# Fitting a nanobody to the acidic strands and loops of a DUF2188 protein

Carboxylates and exposed backbone are demanding surfaces to bind, because a partner that displaces their water has to supply hydrogen bonds in return. The site on this target, a DUF2188 domain-containing protein from Marinicauda pacifica, offered both: short stretches of strand and loop, rich in acidic residues, with an arginine among them and little hydrophobic surface.

Target sequence: MAQATARFVSPREDGSWDNKAANASRASSVHETQADAVEAAKTTLRNQGGGELSIQASNGQVREKVSVPGKQHARVLNQ

Starting nanobody: QVQLVETGGGLVQAGGSLRLSCAASGSTSNIIIMGWFRQAPGKEREFVATIGWRSGRTYYADSVKGRFTISRDNGKNMVYLQMHSLKPEDTAIYYCAAKAYVSGSPYYVQDYWGQGTQVTVSS

The two are predicted to dock like this:
Amino acid sequence: MAQATARFVSPREDGSWDNKAANASRASSVHETQADAVEAAKTTLRNQGGGELSIQASNGQVREKVSVPGKQHARVLNQ
Amino acid sequence: QVQLVETGGGLVQAGGSLRLSCAASGSTSNIIIMGWFRQAPGKEREFVATIGWRSGRTYYADSVKGRFTISRDNGKNMVYLQMHSLKPEDTAIYYCAAKAYVSGSPYYVQDYWGQGTQVTVSS
């Protein structure tokens, strides 16, 4: 049973956006927009071998979940 | 290393209007969000409004939506809060705030605060 890496993109009250691991209290990075935080989270997940990204709306509800494939596996397959 | 200076506070009657201004200086290229918080006597500092530095997207506390408008002037490193339909409960010290990236790290942030400007709304 492989345990998938999970990340959240979450809003702050001041309109900034966190990219954070599912079990973390501190954000890995903070961004001006949801879109910027999503791209940072996807990059992190690709570099970590893939995983699931949960994207919250401004009201804090999860609005979208995205499966992100790992970057390393794609390169190995193309050899 | 962002400095923030607020102006425009004062005394106004209920139903009136004020415009607050905030000038940013220093390492302003690192700013990601600017905005306004306020603190009434005996209460915690609360969010009022922010604007994304590059995107221009605005966010407002529910208590001020439809009455307050935040804007910015790119060329002057200025942020404004236009306040209309003021109520006595809007009485507070209004702080300009900025969130900016820390030097040497594009993902860690620091909050910067101005000295505050008093807004008093009489009934």

Numbering is sequential along each chain and follows no antibody scheme. All structures and outcomes here were computed, so helping or hurting refers to a predicted interface and never to a measured affinity.

In the starting model, the nanobody's CDR2 and framework F47 met the target's E13–G15 segment, while CDR2 backbone hydrogen-bonded to target E32. CDR3 reached target D14, S16, S29 and V30. Each variant was built from the best design so far, the incumbent, and compared with it.

## 1. K99N/Y108D

Both substitutions were in CDR3. K99 formed a salt bridge with target D14 and packed against S16, close to the like charge of R12, while Y108 only grazed target R26.

The pair was expected to hurt badly and was dropped. No reliable binding pose emerged. Removing a salt bridge while adding an acid near an acidic site could explain this, though the two effects could not be separated.

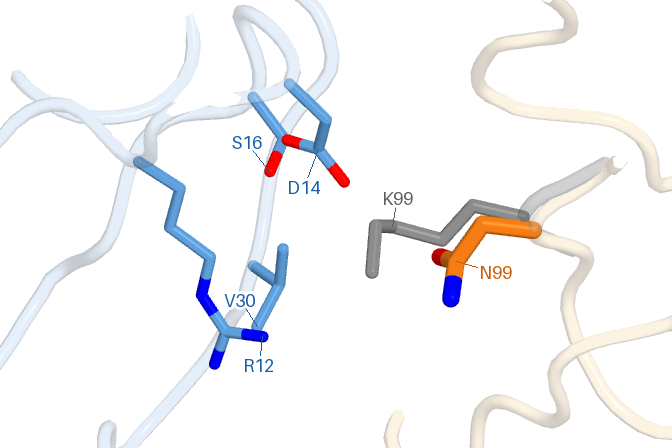
K99N laid onto the earlier pose near target R12, D14, S16 and V30, with the old side chain gray, the new one orange and target residues blue. Throughout, dashed lines are the polar contacts of just the one model drawn; the text counts only contacts that most of the models share.

## 2. I32H/G52K

I32 in CDR1 brushed target V30, H31 and E32, and G52 in CDR2 barely reached that same glutamate.

This variant was also expected to hurt severely, leaving the starting design in place. The model could not settle on a complex, so there were no new contacts to show whether the histidine, the lysine or their combination was responsible.

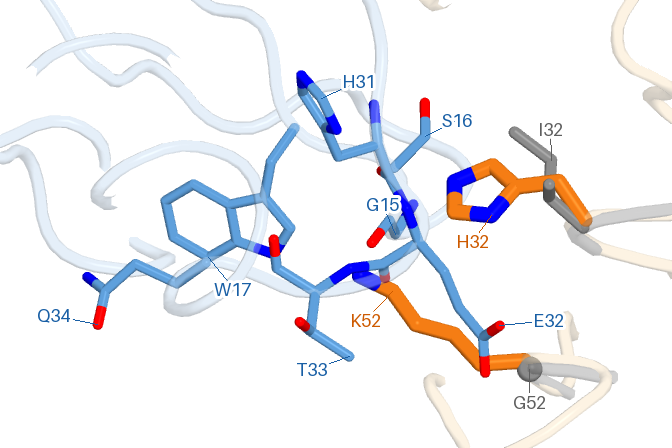
I32H/G52K laid onto the earlier pose, with target residues including G15, S16, H31 and E32.

## 3. Y107K

Y107 in CDR3 rested against target S29.

Lysine was expected to help, and this variant became the incumbent. K107 only skimmed target S28 and S29, but its neighbor P106 gained a backbone-to-backbone hydrogen bond with target V30. Exchanging a rigid ring for a flexible chain may have let the loop lie closer to the strand.

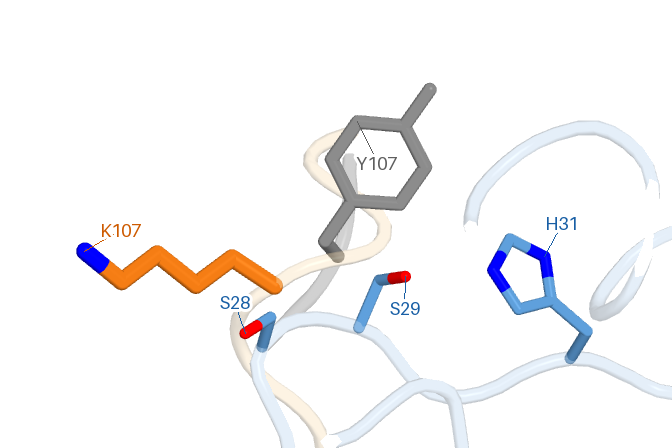
Y107K beside target S28, S29 and H31.

## 4. I32W/W53H

I32 still lightly touched target V30, H31 and E32. In CDR2, W53 hydrogen-bonded through its backbone to target E32.

A large loss was expected, and neither substitution was kept. The pose became uncertain. Tryptophan may have crowded position 32, or histidine may have altered how CDR2 presented its backbone.

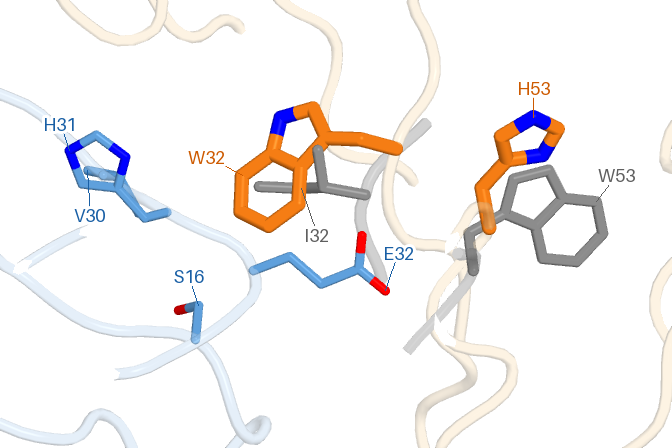
I32W/W53H near target S16, V30, H31 and E32.

## 5. I32V/P106T

This variant shortened I32, with its glancing contacts, and replaced CDR3's P106, which packed against target S29 and shared the backbone hydrogen bond with V30.

Together they were expected to hurt a great deal, and were discarded. No dependable pose remained. Proline restricts the backbone, so its loss may have loosened the loop, although a contribution from valine could not be excluded.

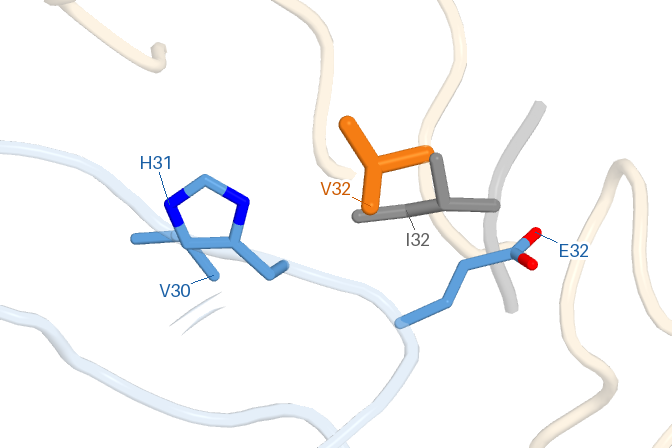
I32V beside target V30, H31 and E32.

## 6. T50S

T50 in CDR2 packed against target D14 and hydrogen-bonded to its backbone.

Removing one methyl group was expected to help, so S50 joined K107 in the incumbent. Serine preserved the hydrogen bond, and P106 gained packing against target H31. Keeping the hydroxyl with less bulk around it perhaps allowed a closer fit.

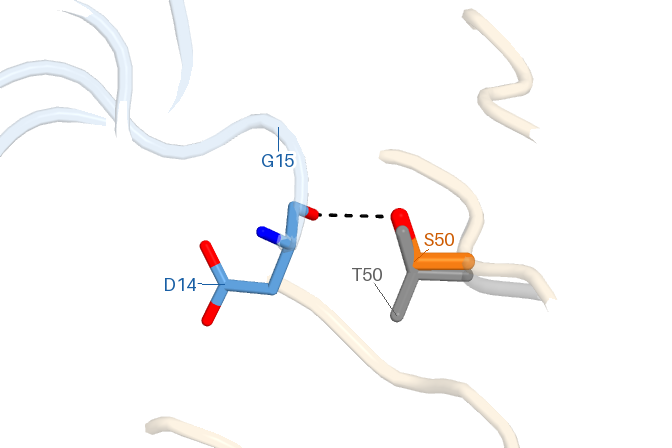
T50S beside target D14 and G15.

## 7. I32A/Y108S

Two large side chains became small: I32, at the fringe of target V30, H31 and E32, and Y108, which by now had no steady target contact.

The combination was expected to help, and both substitutions were carried forward. The nanobody shifted its pose. A32 packed against target E32, and S108 lightly touched target S29, V30 and H31. Binder W53, R54 and S55 lost their backbone hydrogen bonds to target E32, while binder Y101 gained a hydrogen bond to it. Y59 also gained packing on target D14, and K99 on target V30.

Less bulk plausibly made room for this arrangement, but neither substitution could be credited alone.

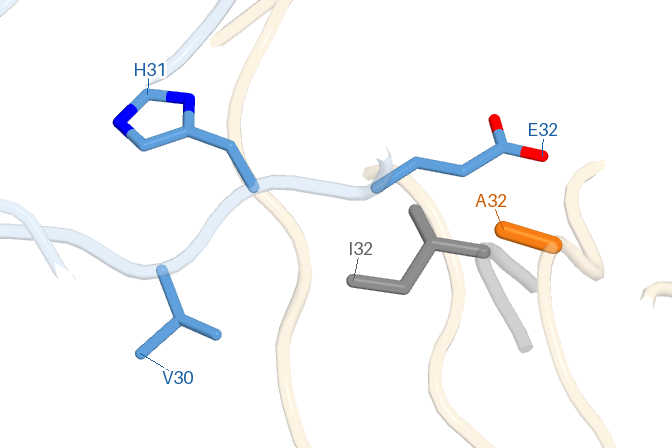
I32A beside target V30, H31 and E32.

## 8. T28I/G52K

In the shifted pose, neither T28 in CDR1 nor G52 in CDR2 had a steady contact with the target.

This pair was expected to help and produced a new incumbent. I28 made no steady contact, whereas K52 hydrogen-bonded to the backbone of target G15 and E32 and packed against G15. Lysine was therefore the likelier contributor, its long chain carrying a donor to both segments of the site.

G52K had also been part of variant 2. The different partner substitution or the changed background could account for the contrast.

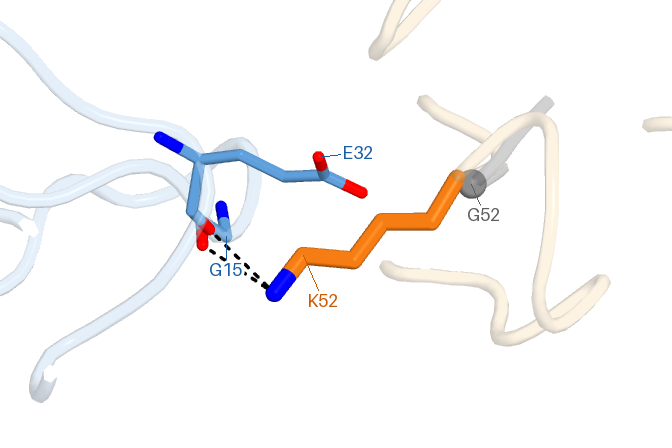
G52K beside target G15 and E32.

## 9. N30S/V102I

N30 in CDR1 and V102 in CDR3 both lacked steady target contacts.

The expected effect was about neutral, and the incumbent stayed. Neither S30 nor I102 engaged the target, consistent with conservative changes outside the interface.

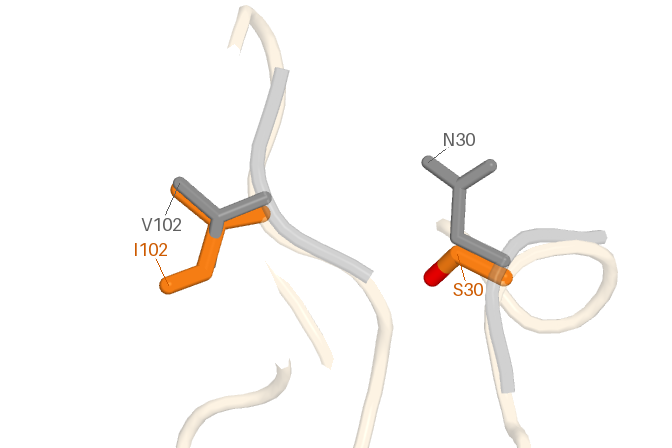
N30S/V102I, with no target residue close enough to be drawn.

## 10. I33S/Y59G

I33 in CDR1 packed against target S16, and Y59 in CDR2 lay against target D14 and G15.

Shrinking both was expected to hurt, so the variant was set aside. G59 had no steady contact. Target E32 gained a hydrogen bond from S33 and a salt bridge with K52, and framework F37 packed on target D14. However, K99 lost its packing on target V30, and Y101 its hydrogen bond to target E32. The new contacts apparently did not repay those lost.

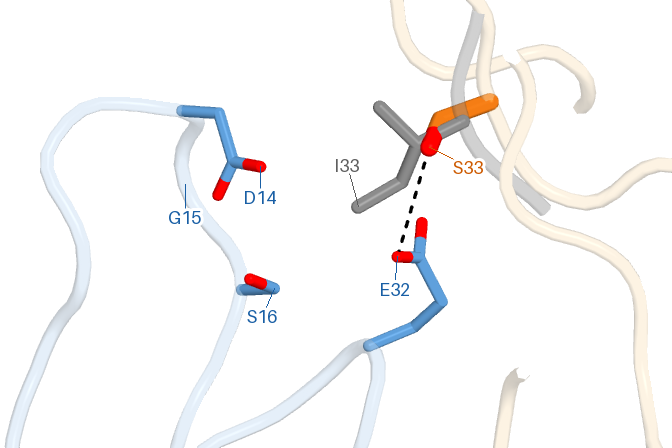
I33S near target D14, G15, S16 and E32.

## 11. I33A

Here I33, the contact with target S16, was changed alone.

Alanine was expected to hurt as well, and isoleucine was retained. A33 barely reached target E32. K52 gained packing and a salt bridge with that glutamate, and binder V109 packed against it too, but the same K99 and Y101 contacts disappeared as in variant 10. The repeated pattern suggested that isoleucine's bulk supported the surrounding interface, and that an extra salt bridge was no substitute.

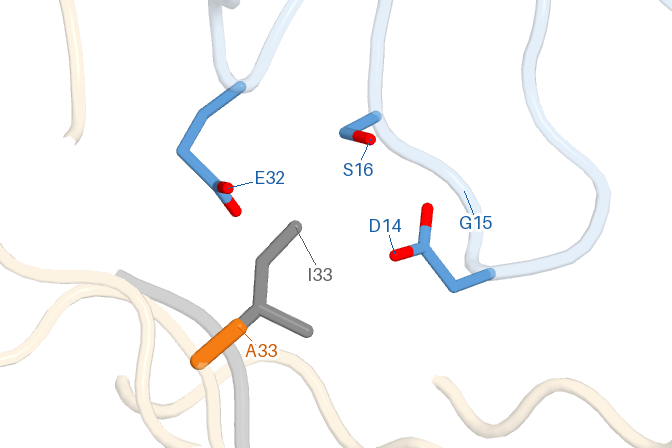
I33A near target D14, G15, S16 and E32.

## 12. S50F/K107R

S50 packed against target D14 and hydrogen-bonded to its backbone. K107, in the current pose, made a backbone hydrogen bond to target H31 and packed against D36 in the helix.

These substitutions were expected to hurt heavily and were not adopted. The complex could not be modelled with confidence. Phenylalanine removed the hydroxyl and added a ring where even threonine had been less favorable than serine, making it a plausible cause, though arginine remained a suspect.

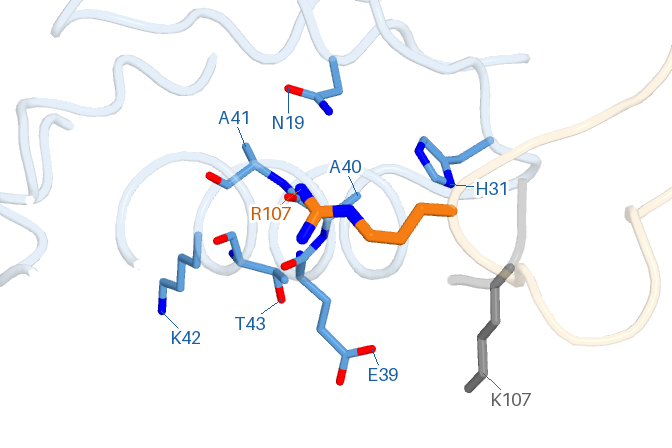
K107R laid onto the earlier pose, with target residues including N19, H31, E39 and A40.

## 13. K52D/S108R

K52 linked the backbone of target G15 and E32, while S108 sat lightly against target S29, V30 and H31.

The pair was expected to do considerable harm, and the incumbent stood. No convincing pose was found. Aspartate could not replace lysine as a hydrogen-bond donor and brought negative charge toward target E32. Arginine may also have crowded the strand.

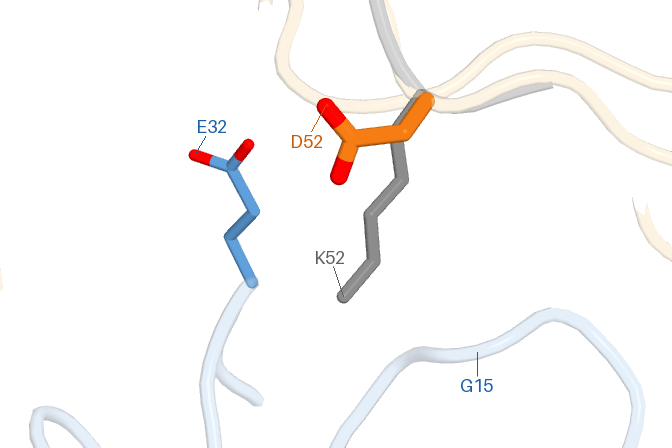
K52D laid onto the earlier pose near target G15 and E32.

## 14. S50R/K107R

Arginine replaced both S50, at target D14, and K107, at target H31 and D36.

Again the variant was expected to hurt greatly and was dropped, with no trustworthy pose to inspect. Positive charge might seem suited to D14, but position 50 probably lacked room for it. Because K107R also appeared in variant 12, it could have contributed to both losses.

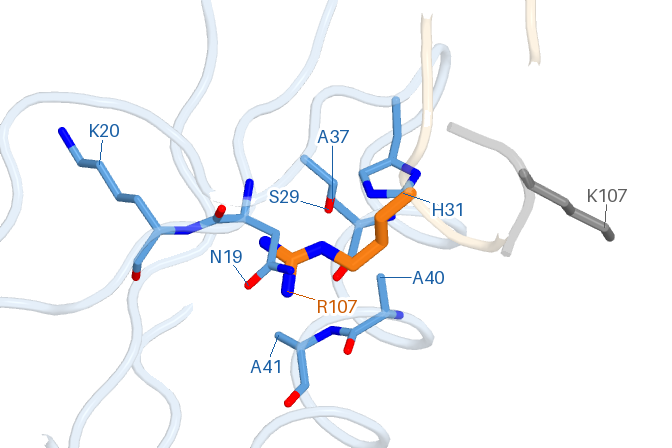
K107R laid onto the earlier pose, with target residues including N19, S29, H31 and A37.

## 15. Y59V/S108N

Y59 covered target D14 and G15, and S108 grazed the strand from target S29 to H31.

The changes were expected to hurt sharply, and neither was retained. The placement of the nanobody became unreliable. Lost aromatic packing alone seemed an incomplete explanation, since variant 10 had kept a pose with glycine at 59. Valine's branched shape or the larger residue at 108 may have mattered.

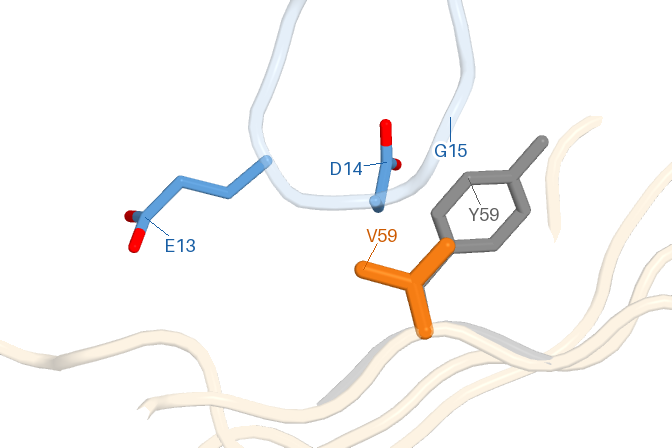
Y59V laid onto the earlier pose near target E13, D14 and G15.

## 16. K52S/K99E

K52 hydrogen-bonded to the backbone of target G15 and E32. K99 formed the salt bridge with target D14 and packed against S16 and V30, still close to R12.

Replacing both lysines was expected to hurt substantially, and the incumbent was unchanged. No credible pose survived. Serine probably could not span the gap that K52 had, and glutamate would face repulsion from target D14, whatever attraction R12 offered.

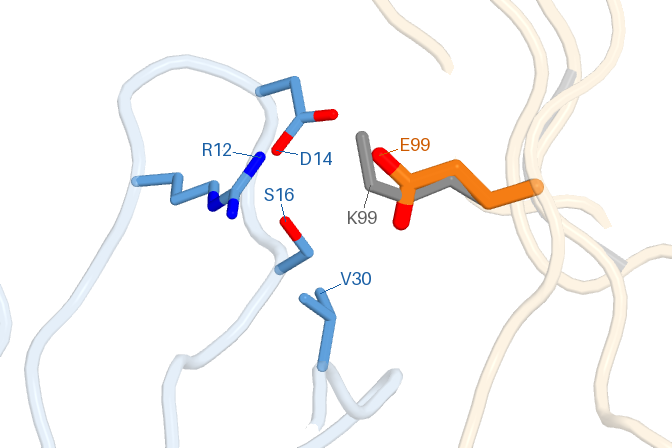
K99E laid onto the earlier pose near target R12, D14, S16 and V30.

## What this target wants from a binder

The best design was variant 8, carrying T28I/I32A/T50S/G52K/Y107K/Y108S. Its predicted interface was confident and far better than that of the start.

Final nanobody: QVQLVETGGGLVQAGGSLRLSCAASGSISNIAIMGWFRQAPGKEREFVASIKWRSGRTYYADSVKGRFTISRDNGKNMVYLQMHSLKPEDTAIYYCAAKAYVSGSPKSVQDYWGQGTQVTVSS

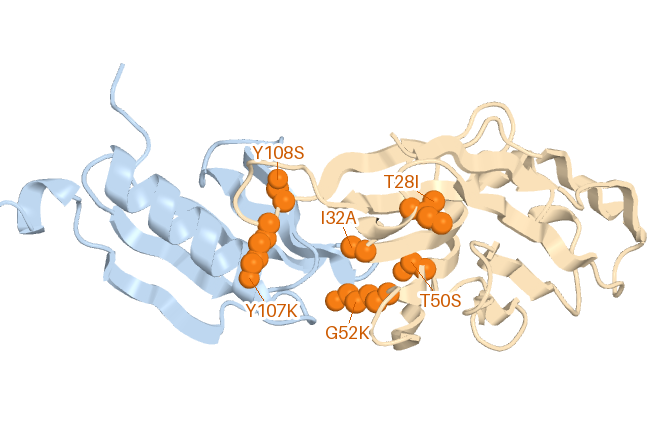
The final complex, with the target pale blue, the binder pale orange and side chains that differ from the start as orange spheres.

Around target E13–S16, the predictions favored a small hydroxyl at binder position 50, lysine at 99 opposite D14, and isoleucine at 33 against S16. Aromatic F47 and Y59 supplied further packing. Lysine at 52 tied this segment to the backbone of target E32.

Along target V30–E32, the favored design used backbone hydrogen bonds from K107 and V109, with Y101 hydrogen-bonding to the glutamate. Lysine was preferred over tyrosine at 107, and small residues at 32 and 108 were favored as a pair.

The predictions argued against shrinking I33. With less certainty, since these changes came in pairs, they also disfavored bulk at 50, acids at 52 or 99, arginine at 107, enlarging S108, and replacing Y59 or P106. Overall, they favored a close fit to the target's backbone, with positive charge only where there was room for it.